# Substitutions in an antibody Fv directed at a fimbrial protein

The target is a fimbrial protein from Pseudomonadota: MNANPNRNFRMNVTGLEKLRYVACSSTLSISPKTVSFGAVASREAEMGKTIVERPFSITANKTCNSVYGLNARLSAVNASVSNADTLVPNDNPSVGIRLLDQQDSQRPLVFDREFVLVAPSPDQVVVKNFLAQLRWSTSQPKLGKFNAAATVDVYYK

The starting Fv, numbered sequentially along each chain, is: VH: EVKLVESGGGLVQPGGSRKLSCAASGFTFSDNRMAWVRQAPGKGPEWVAFIGLDNGLKYYADTVTGRFTISRENAKNTLYLEMSSLRSEDTAMYYCAREEDIDDYLRVMDYWGQGTSVTVSS VL: DVVMTQTPLSLPVSLGDQASISCRSSQSLVYEDGDNLLHWYLQKPGQSPKLLIYKASNRYSGVPDRFSGSGSGTDFTLKISRVEAEDLGVYFCSQNRKKPYTFGGGTKLEIK

Predicted structure:
Amino acid sequence: MNANPNRNFRMNVTGLEKLRYVACSSTLSISPKTVSFGAVASREAEMGKTIVERPFSITANKTCNSVYGLNARLSAVNASVSNADTLVPNDNPSVGIRLLDQQDSQRPLVFDREFVLVAPSPDQVVVKNFLAQLRWSTSQPKLGKFNAAATVDVYYK
Amino acid sequence: EVKLVESGGGLVQPGGSRKLSCAASGFTFSDNRMAWVRQAPGKGPEWVAFIGLDNGLKYYADTVTGRFTISRENAKNTLYLEMSSLRSEDTAMYYCAREEDIDDYLRVMDYWGQGTSVTVSS
Amino acid sequence: DVVMTQTPLSLPVSLGDQASISCRSSQSLVYEDGDNLLHWYLQKPGQSPKLLIYKASNRYSGVPDRFSGSGSGTDFTLKISRVEAEDLGVYFCSQNRKKPYTFGGGTKLEIK
Repeated sequence: MNANPNRNFRMNVTGLEKLRYVACSSTLSISPKTVSFGAVASREAEMGKTIVERPFSITANKTCNSVYGLNARLSAVNASVSNADTLVPNDNPSVGIRLLDQQDSQRPLVFDREFVLVAPSPDQVVVKNFLAQLRWSTSQPKLGKFNAAATVDVYYK
Repeated sequence: EVKLVESGGGLVQPGGSRKLSCAASGFTFSDNRMAWVRQAPGKGPEWVAFIGLDNGLKYYADTVTGRFTISRENAKNTLYLEMSSLRSEDTAMYYCAREEDIDDYLRVMDYWGQGTSVTVSS
Repeated sequence: DVVMTQTPLSLPVSLGDQASISCRSSQSLVYEDGDNLLHWYLQKPGQSPKLLIYKASNRYSGVPDRFSGSGSGTDFTLKISRVEAEDLGVYFCSQNRKKPYTFGGGTKLEIK
């Protein structure tokens, strides 16, 4: 059998590296900058059904007063938000993307709502691990490529 | 009827290798995250490894990292655990388990197979 | 790692008795939405564990209503209102609030 991937479900998460810092030389990096979901071979699409999950991480480097925290807020780019937690690509609304905190819980991050990215601590380097969860948003998907992105705004706390 | 059947266990010398298999039926295997969990005699269960919906997402317990490899073949409805550099403390009943979504975000191991025994003896 | 401690280790009962099993975690299992990510399993002799209770107090499908769970934070209790012969075995609590996911050492429910 030819196991050729289904190219219709490729997606990139972009813009996560566009974090804004406020003073004190704090930096954030995102790895990988683009999350590719690859091909999915499924005959049964169902609304809300998870297709695949891919890891990514955000590393915070704190270079001034190390006992401060960072909060964040996610905003969609070239996509809409459904159910507060699902990024729906404008170029293929057959799918949705949730961002999950893989270290402490399985609950999806809520867009346009401030959340704790890095709790206050003495650590100068903090790695936060996430999953990008691809899911169906219809039982009758349209095949095709898609891209979605989010902007992460950062606040000192 | 959900069914998970483990195989490939047995006696092995320290430093040896084993490949465990878990055959799944009665549900859509590719829709579920899967895990291996082991239980030494008289002790509580210990998770060993998790795998996502494909081979692109894998996690291991610190006690097995570098020695064990979890994998799946969705076309064959089969989960695997390749074990190498086996030690006496790896002696246990090995279960495969499916992780099921409850309440949209909560994932629990709601069905466990009957297990296959691995004994590592000198 | 989150350490799960169960008491008692062994609980002898007569059929028809109430039974109560305790589980304590080394860290809070409360999630931001108020849910407690603590679960209970029963392992009957010669069998694999079966899910009984999820999120501290919710009975899994097919579990009789004589089983009830309670507790919050770090202290949890499983109660059996009238012990039946099929309830005998080893009970485990587990948490999936924080990786690595961990289990208690077990409580054996056995006949006096």

All structures here are models, and the effects on binding are estimates that no experiment has tested.

## Loops of both chains

Step 1 combines heavy-chain D104E with light-chain N96L + K98R. Heavy-chain Asp104 forms a salt bridge with target Arg135, light-chain Lys98 forms one with target Asp104, and light-chain Asn96 has no stable target contact. Predicted affinity rises, and the variant becomes the running best. Neither the new glutamate nor the leucine holds a target contact, and the arginine only grazes target Gln103 and Asp104, so the contacts do not explain the gain.

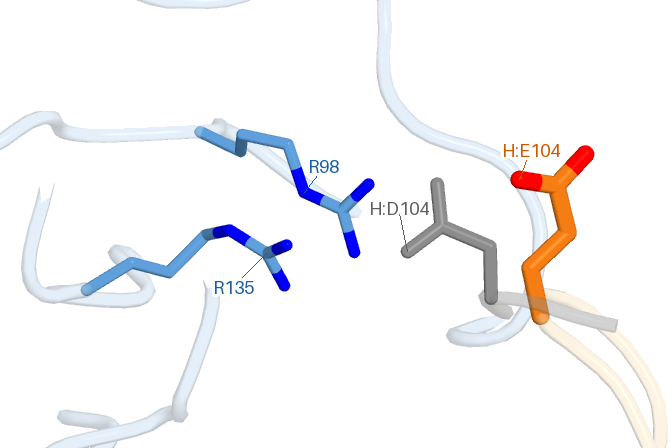
Heavy-chain D104E, with the old side chain gray, the new one orange, and target Arg98 and Arg135 blue. The close-ups each come from a single predicted structure, whose polar contacts are dashed; only those that persist from model to model count as bonds in the text.

Step 2 joins heavy-chain L57K to light-chain Y31N + L37F. Heavy-chain Leu57 rests against target Pro55 and Leu131, and light-chain Tyr31 against target Arg107, while light-chain Leu37 has no lasting target contact. Compared with the running best, the variant ranks far lower for predicted binding and is discarded. It cannot be placed reliably on the target, perhaps because polar side chains replace two packing residues.

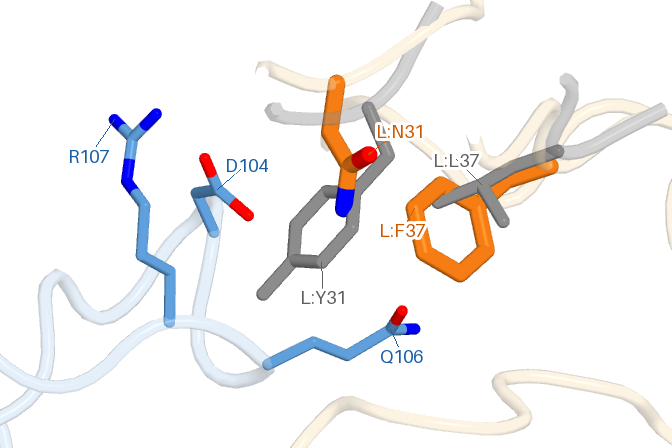
Light-chain Y31N + L37F, overlaid on the earlier pose, with target Asp104, Gln106 and Arg107.

Step 3 makes heavy-chain G56A, where glycine brushes target Glu53, Arg54 and Pro55. The substitution is predicted to strengthen binding and is carried forward. Alanine sits against target Arg54, although heavy-chain Arg107 loses its packing with target Gln106. The added methyl group probably supplies contact surface and may steady CDR-H2.

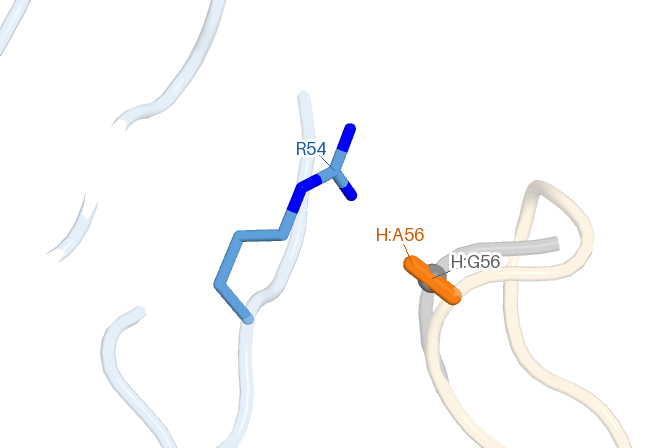
Heavy-chain G56A beside target Arg54.

Step 4 pairs heavy-chain A56G + Y105V with light-chain L37M. The alanine contacts target Arg54, the tyrosine lies against target Arg107 and Pro108, and the leucine has no regular target partner. Predicted affinity falls sharply, and the running best stands. No dependable binding mode emerges. Shrinking two packing side chains is a plausible cause, though the three effects cannot be separated.

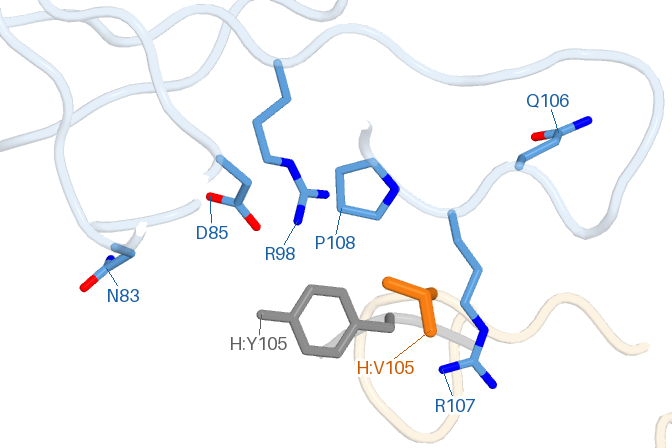
Heavy-chain Y105V near target Asp85, Arg107 and Pro108.

Step 5 introduces heavy-chain L57R + Y59N and light-chain R97H. The leucine touches target Pro55 and Leu131, the tyrosine packs and hydrogen-bonds with target Gln103, and the arginine forms a salt bridge with target Asp104. The variant ranks far below the running best in modelled binding and is dropped. Its orientation is uncertain, but all three interactions may be disturbed.

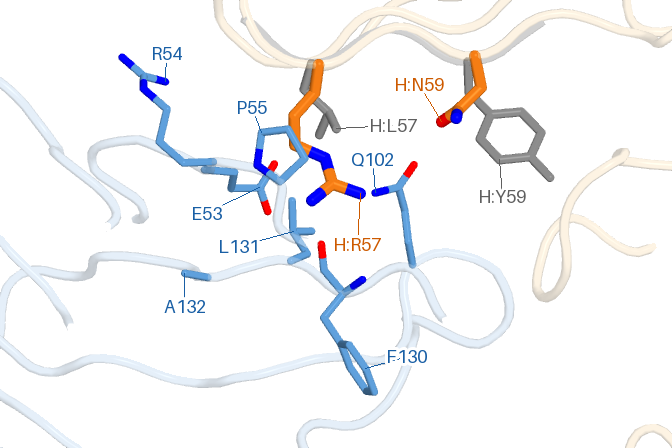
Heavy-chain L57R + Y59N, overlaid on the earlier pose, near target Pro55, Gln102 and Leu131.

## Around the target loop from Gln102 to Pro108

Step 6 applies light-chain D35N to an aspartate that forms a salt bridge with target Arg107. The substitution greatly weakens predicted binding and is rejected. The model yields no trustworthy complex. Asparagine is nearly the same size as aspartate, so the missing charge is the likely cause.

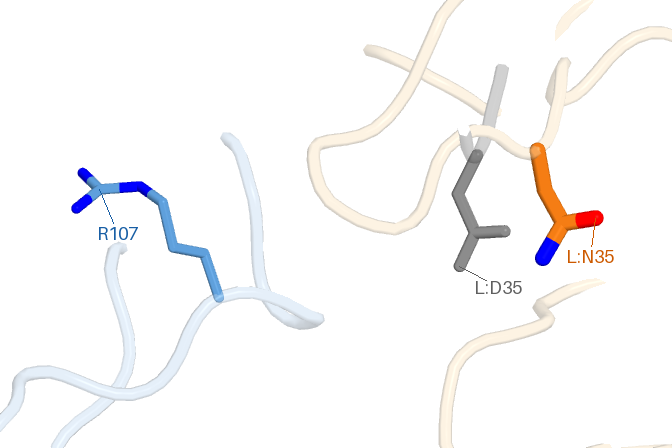
Light-chain D35N beside target Arg107.

Step 7 is heavy-chain L106P, at a leucine that only skims target Gln106. Expected affinity drops steeply, so leucine stays. The variant has no settled placement. Proline restricts the backbone and may distort CDR-H3, displacing neighbours that engage the target more closely.

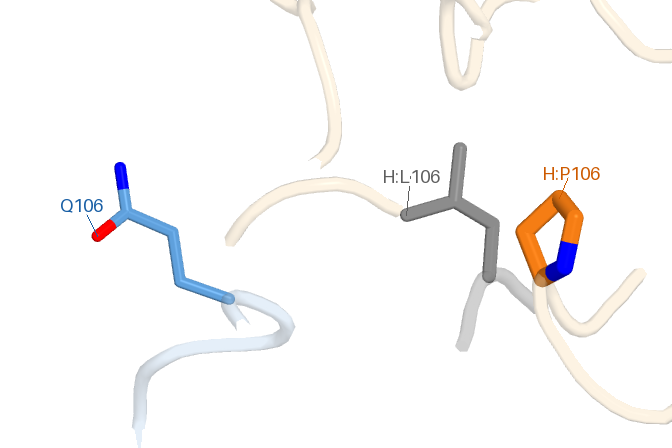
Heavy-chain L106P beside target Gln106.

Step 8 makes light-chain E32Y + R98N + K99N. The glutamate lightly touches target Arg107, the arginine grazes target Gln103 and Asp104, and the lysine shares a backbone-to-backbone hydrogen bond with target Gln103. Against the running best, the variant ranks much lower for computed binding and is set aside. No reliable arrangement is found, and the marginal or backbone contacts do not readily explain so large a loss.

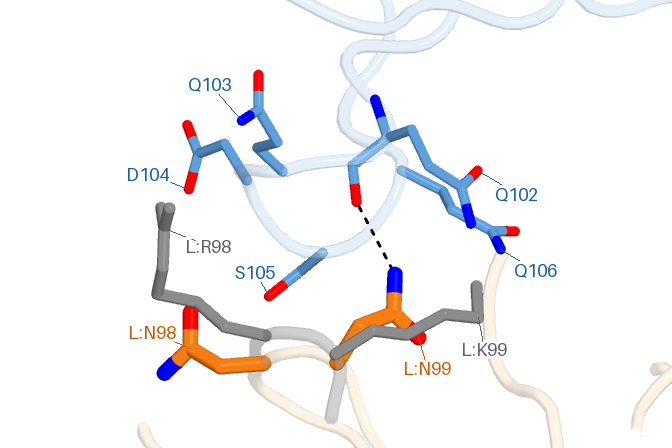
Light-chain R98N + K99N with target Gln102 through Gln106.

## The heavy-chain contact surface

Step 9 tests heavy-chain R33M, where arginine forms a salt bridge with target Glu53. The substitution is expected to weaken binding severely and is not retained. The geometry of the complex is unresolved. Methionine is long but neutral, which suggests that positive charge matters here.

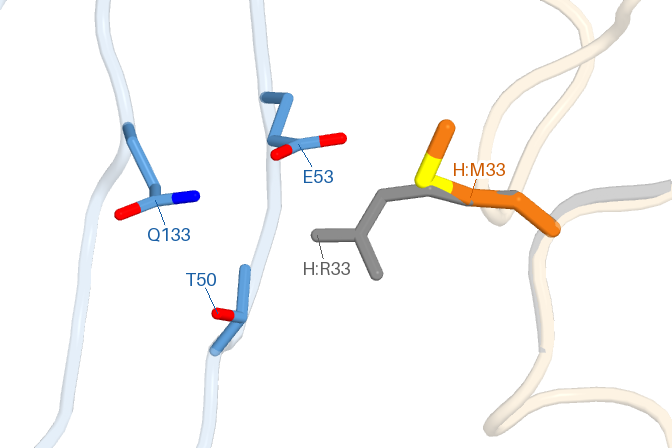
Heavy-chain R33M, overlaid on the earlier pose, with target Thr50, Glu53 and Gln133.

Step 10, heavy-chain Y105D, replaces the ring lying against target Arg107 and Pro108. Predicted affinity declines, and tyrosine is kept. The aspartate forms a salt bridge with target Arg98, while heavy-chain Glu104 loses the one it makes to that residue in the running best. The variant apparently gives up aromatic packing merely to exchange one ion pair for another.

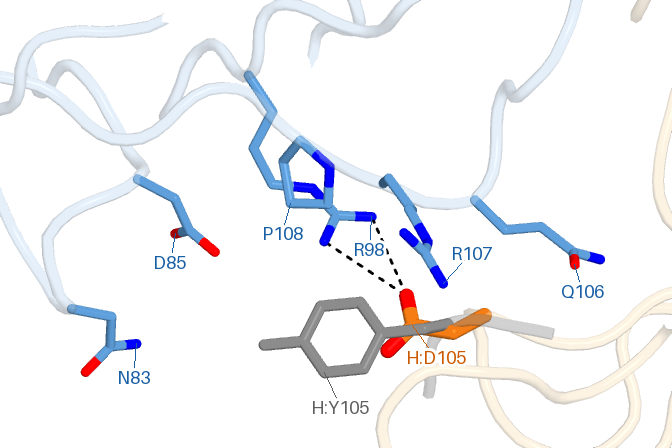
Heavy-chain Y105D near target Arg98, Arg107 and Pro108.

Step 11 makes heavy-chain Y59N alone, at the tyrosine that packs and hydrogen-bonds with target Gln103. The variant ranks below the running best for predicted binding and is discarded. Asparagine scarcely reaches target Gln102, and light-chain Lys99 loses its backbone bond to target Gln103, although heavy-chain Leu53 gains contact with target Glu53. The longer tyrosine probably helps position the target loop for both chains.

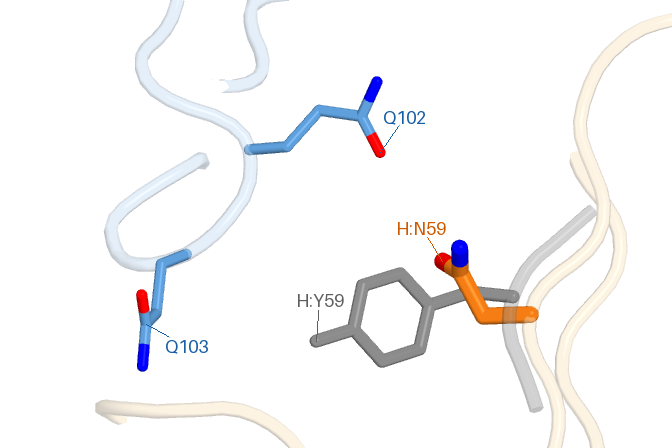
Heavy-chain Y59N with target Gln102 and Gln103.

## The light-chain loops and CDR-H2

Step 12 combines heavy-chain R107M with light-chain R97A + Y101K. Heavy-chain Arg107 hydrogen-bonds through its backbone to target Gln106, which light-chain Tyr101 also brushes, and light-chain Arg97 pairs with target Asp104. Together the substitutions greatly weaken modelled binding, and none is kept. The Fv finds no convincing position. Removing the charge opposite target Asp104 may contribute, but that effect is not isolated.

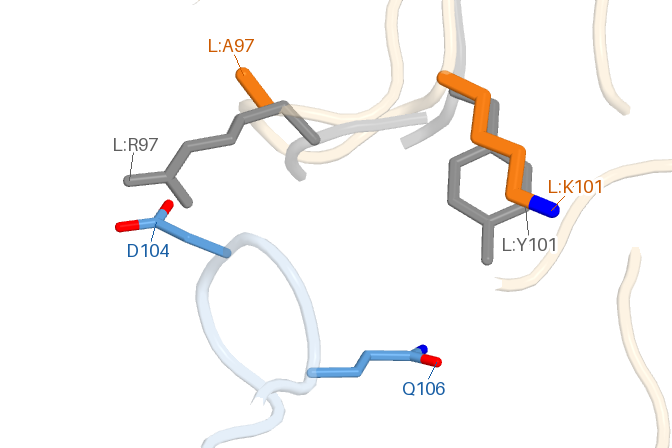
Light-chain R97A + Y101K with target Asp104 and Gln106.

Step 13, light-chain L96V, shortens a leucine in marginal contact with target Gln106. Computed affinity falls a long way, and leucine remains. Valine makes the same faint contact, leaving the loss unexplained, though its branching near the backbone could alter the shape of CDR-L3.

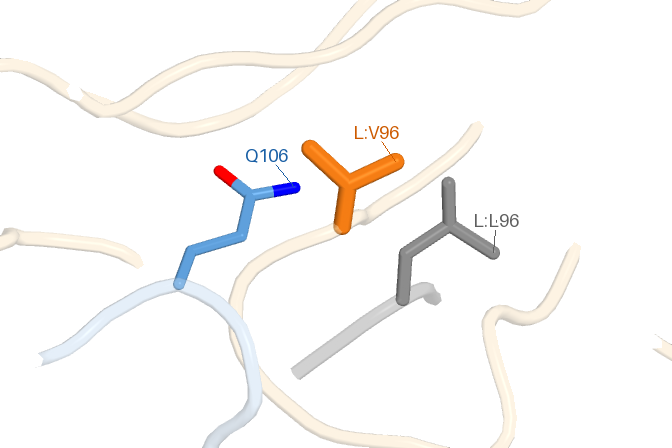
Light-chain L96V beside target Gln106.

Step 14 makes heavy-chain D54H at the salt bridge with target Arg54. Relative to the running best, the variant ranks far lower for predicted binding and is rejected. Its contacts cannot be assigned with confidence. Histidine is bulkier and mostly neutral, so it presumably complements the arginine poorly.

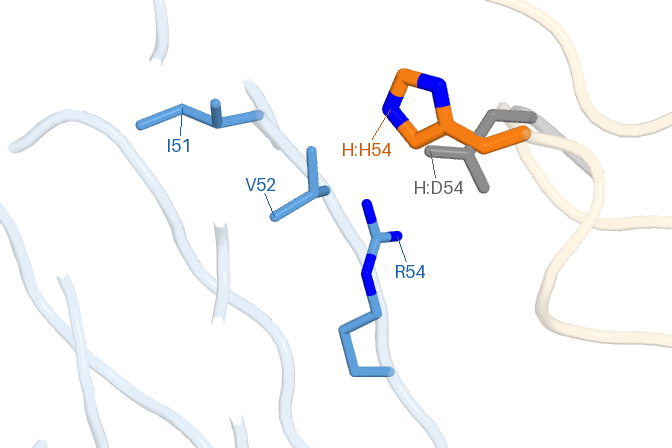
Heavy-chain D54H, overlaid on the earlier pose, with target Ile51, Val52 and Arg54.

Step 15 applies light-chain R97K to the arginine paired with target Asp104. The substitution greatly strengthens predicted binding and enters the running best. Lysine preserves the salt bridge, while heavy-chain Leu57 gains packing with target Glu53 and Gln102, and heavy-chain Arg107 gains a hydrogen bond to target Ser105. The smaller charged group may let the whole Fv settle more closely.

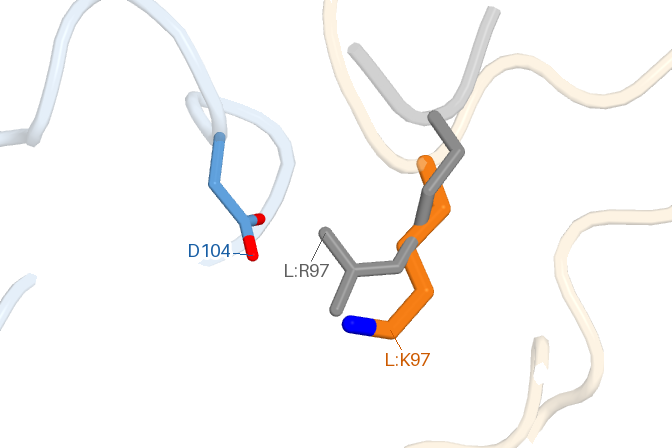
Light-chain R97K beside target Asp104.

Step 16 is light-chain D33E, at an aspartate that forms a salt bridge with target Arg107. Predicted affinity stays about level, and the running best is unchanged. Glutamate makes the same bridge, suggesting that this position accommodates either length of acid.

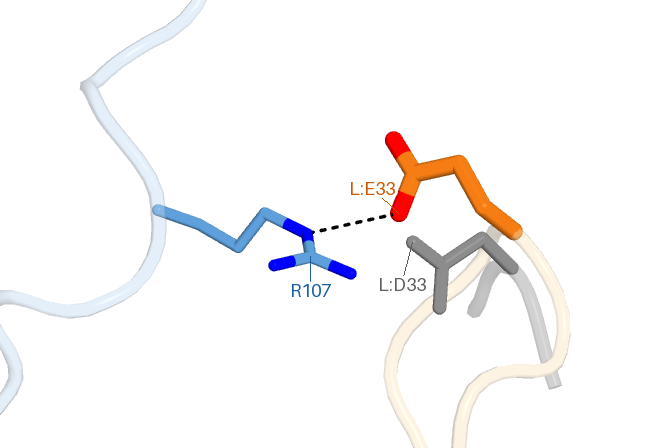
Light-chain D33E beside target Arg107.

## The interface as a whole

The best design overall comes from step 15 and ranks far above the start for predicted binding. It carries heavy-chain G56A + D104E and light-chain N96L + R97K + K98R.

Its sequence is: VH: EVKLVESGGGLVQPGGSRKLSCAASGFTFSDNRMAWVRQAPGKGPEWVAFIGLDNALKYYADTVTGRFTISRENAKNTLYLEMSSLRSEDTAMYYCAREEDIDEYLRVMDYWGQGTSVTVSS VL: DVVMTQTPLSLPVSLGDQASISCRSSQSLVYEDGDNLLHWYLQKPGQSPKLLIYKASNRYSGVPDRFSGSGSGTDFTLKISRVEAEDLGVYFCSQLKRKPYTFGGGTKLEIK

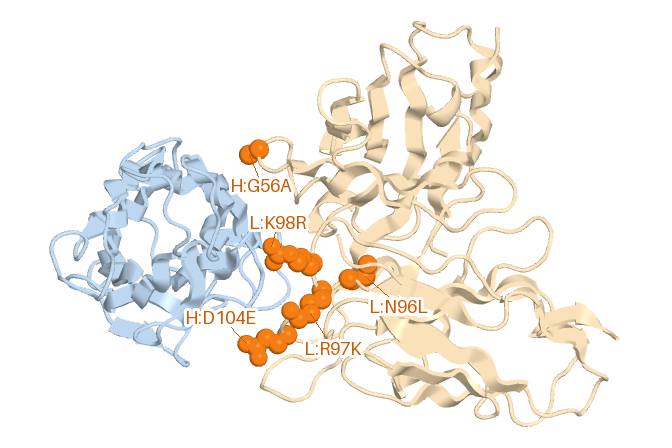
The final complex, with the target pale blue, the binder pale orange, and side chains that differ from the start as orange spheres.

The predictions favor a binder that matches this target's exposed charges. Heavy-chain Arg33 supplies a base for target Glu53, while heavy-chain Asp54 and light-chain Asp35 supply acids for target Arg54 and Arg107, respectively. Opposite target Asp104, light-chain position 97 does best with lysine, whereas light-chain position 33 accepts either acid. Heavy-chain Asp31 and Glu104 and light-chain Glu32 also pair with target Lys49, Arg98 and Arg113, respectively, but their individual contributions are untested.

For packing, the models favor alanine at heavy-chain position 56 and tyrosines at heavy-chain positions 59 and 105, against the target loop from Gln102 to Pro108. Heavy-chain Leu57 and light-chain Tyr31, Arg98 and Lys99 also engage that loop, although they are varied only in combinations. The predictions argue against neutralizing the tested salt bridges, shrinking the heavy-chain contact tyrosines, or placing proline at heavy-chain position 106 or valine at light-chain position 96, where even a leucine with little direct contact is costly to replace.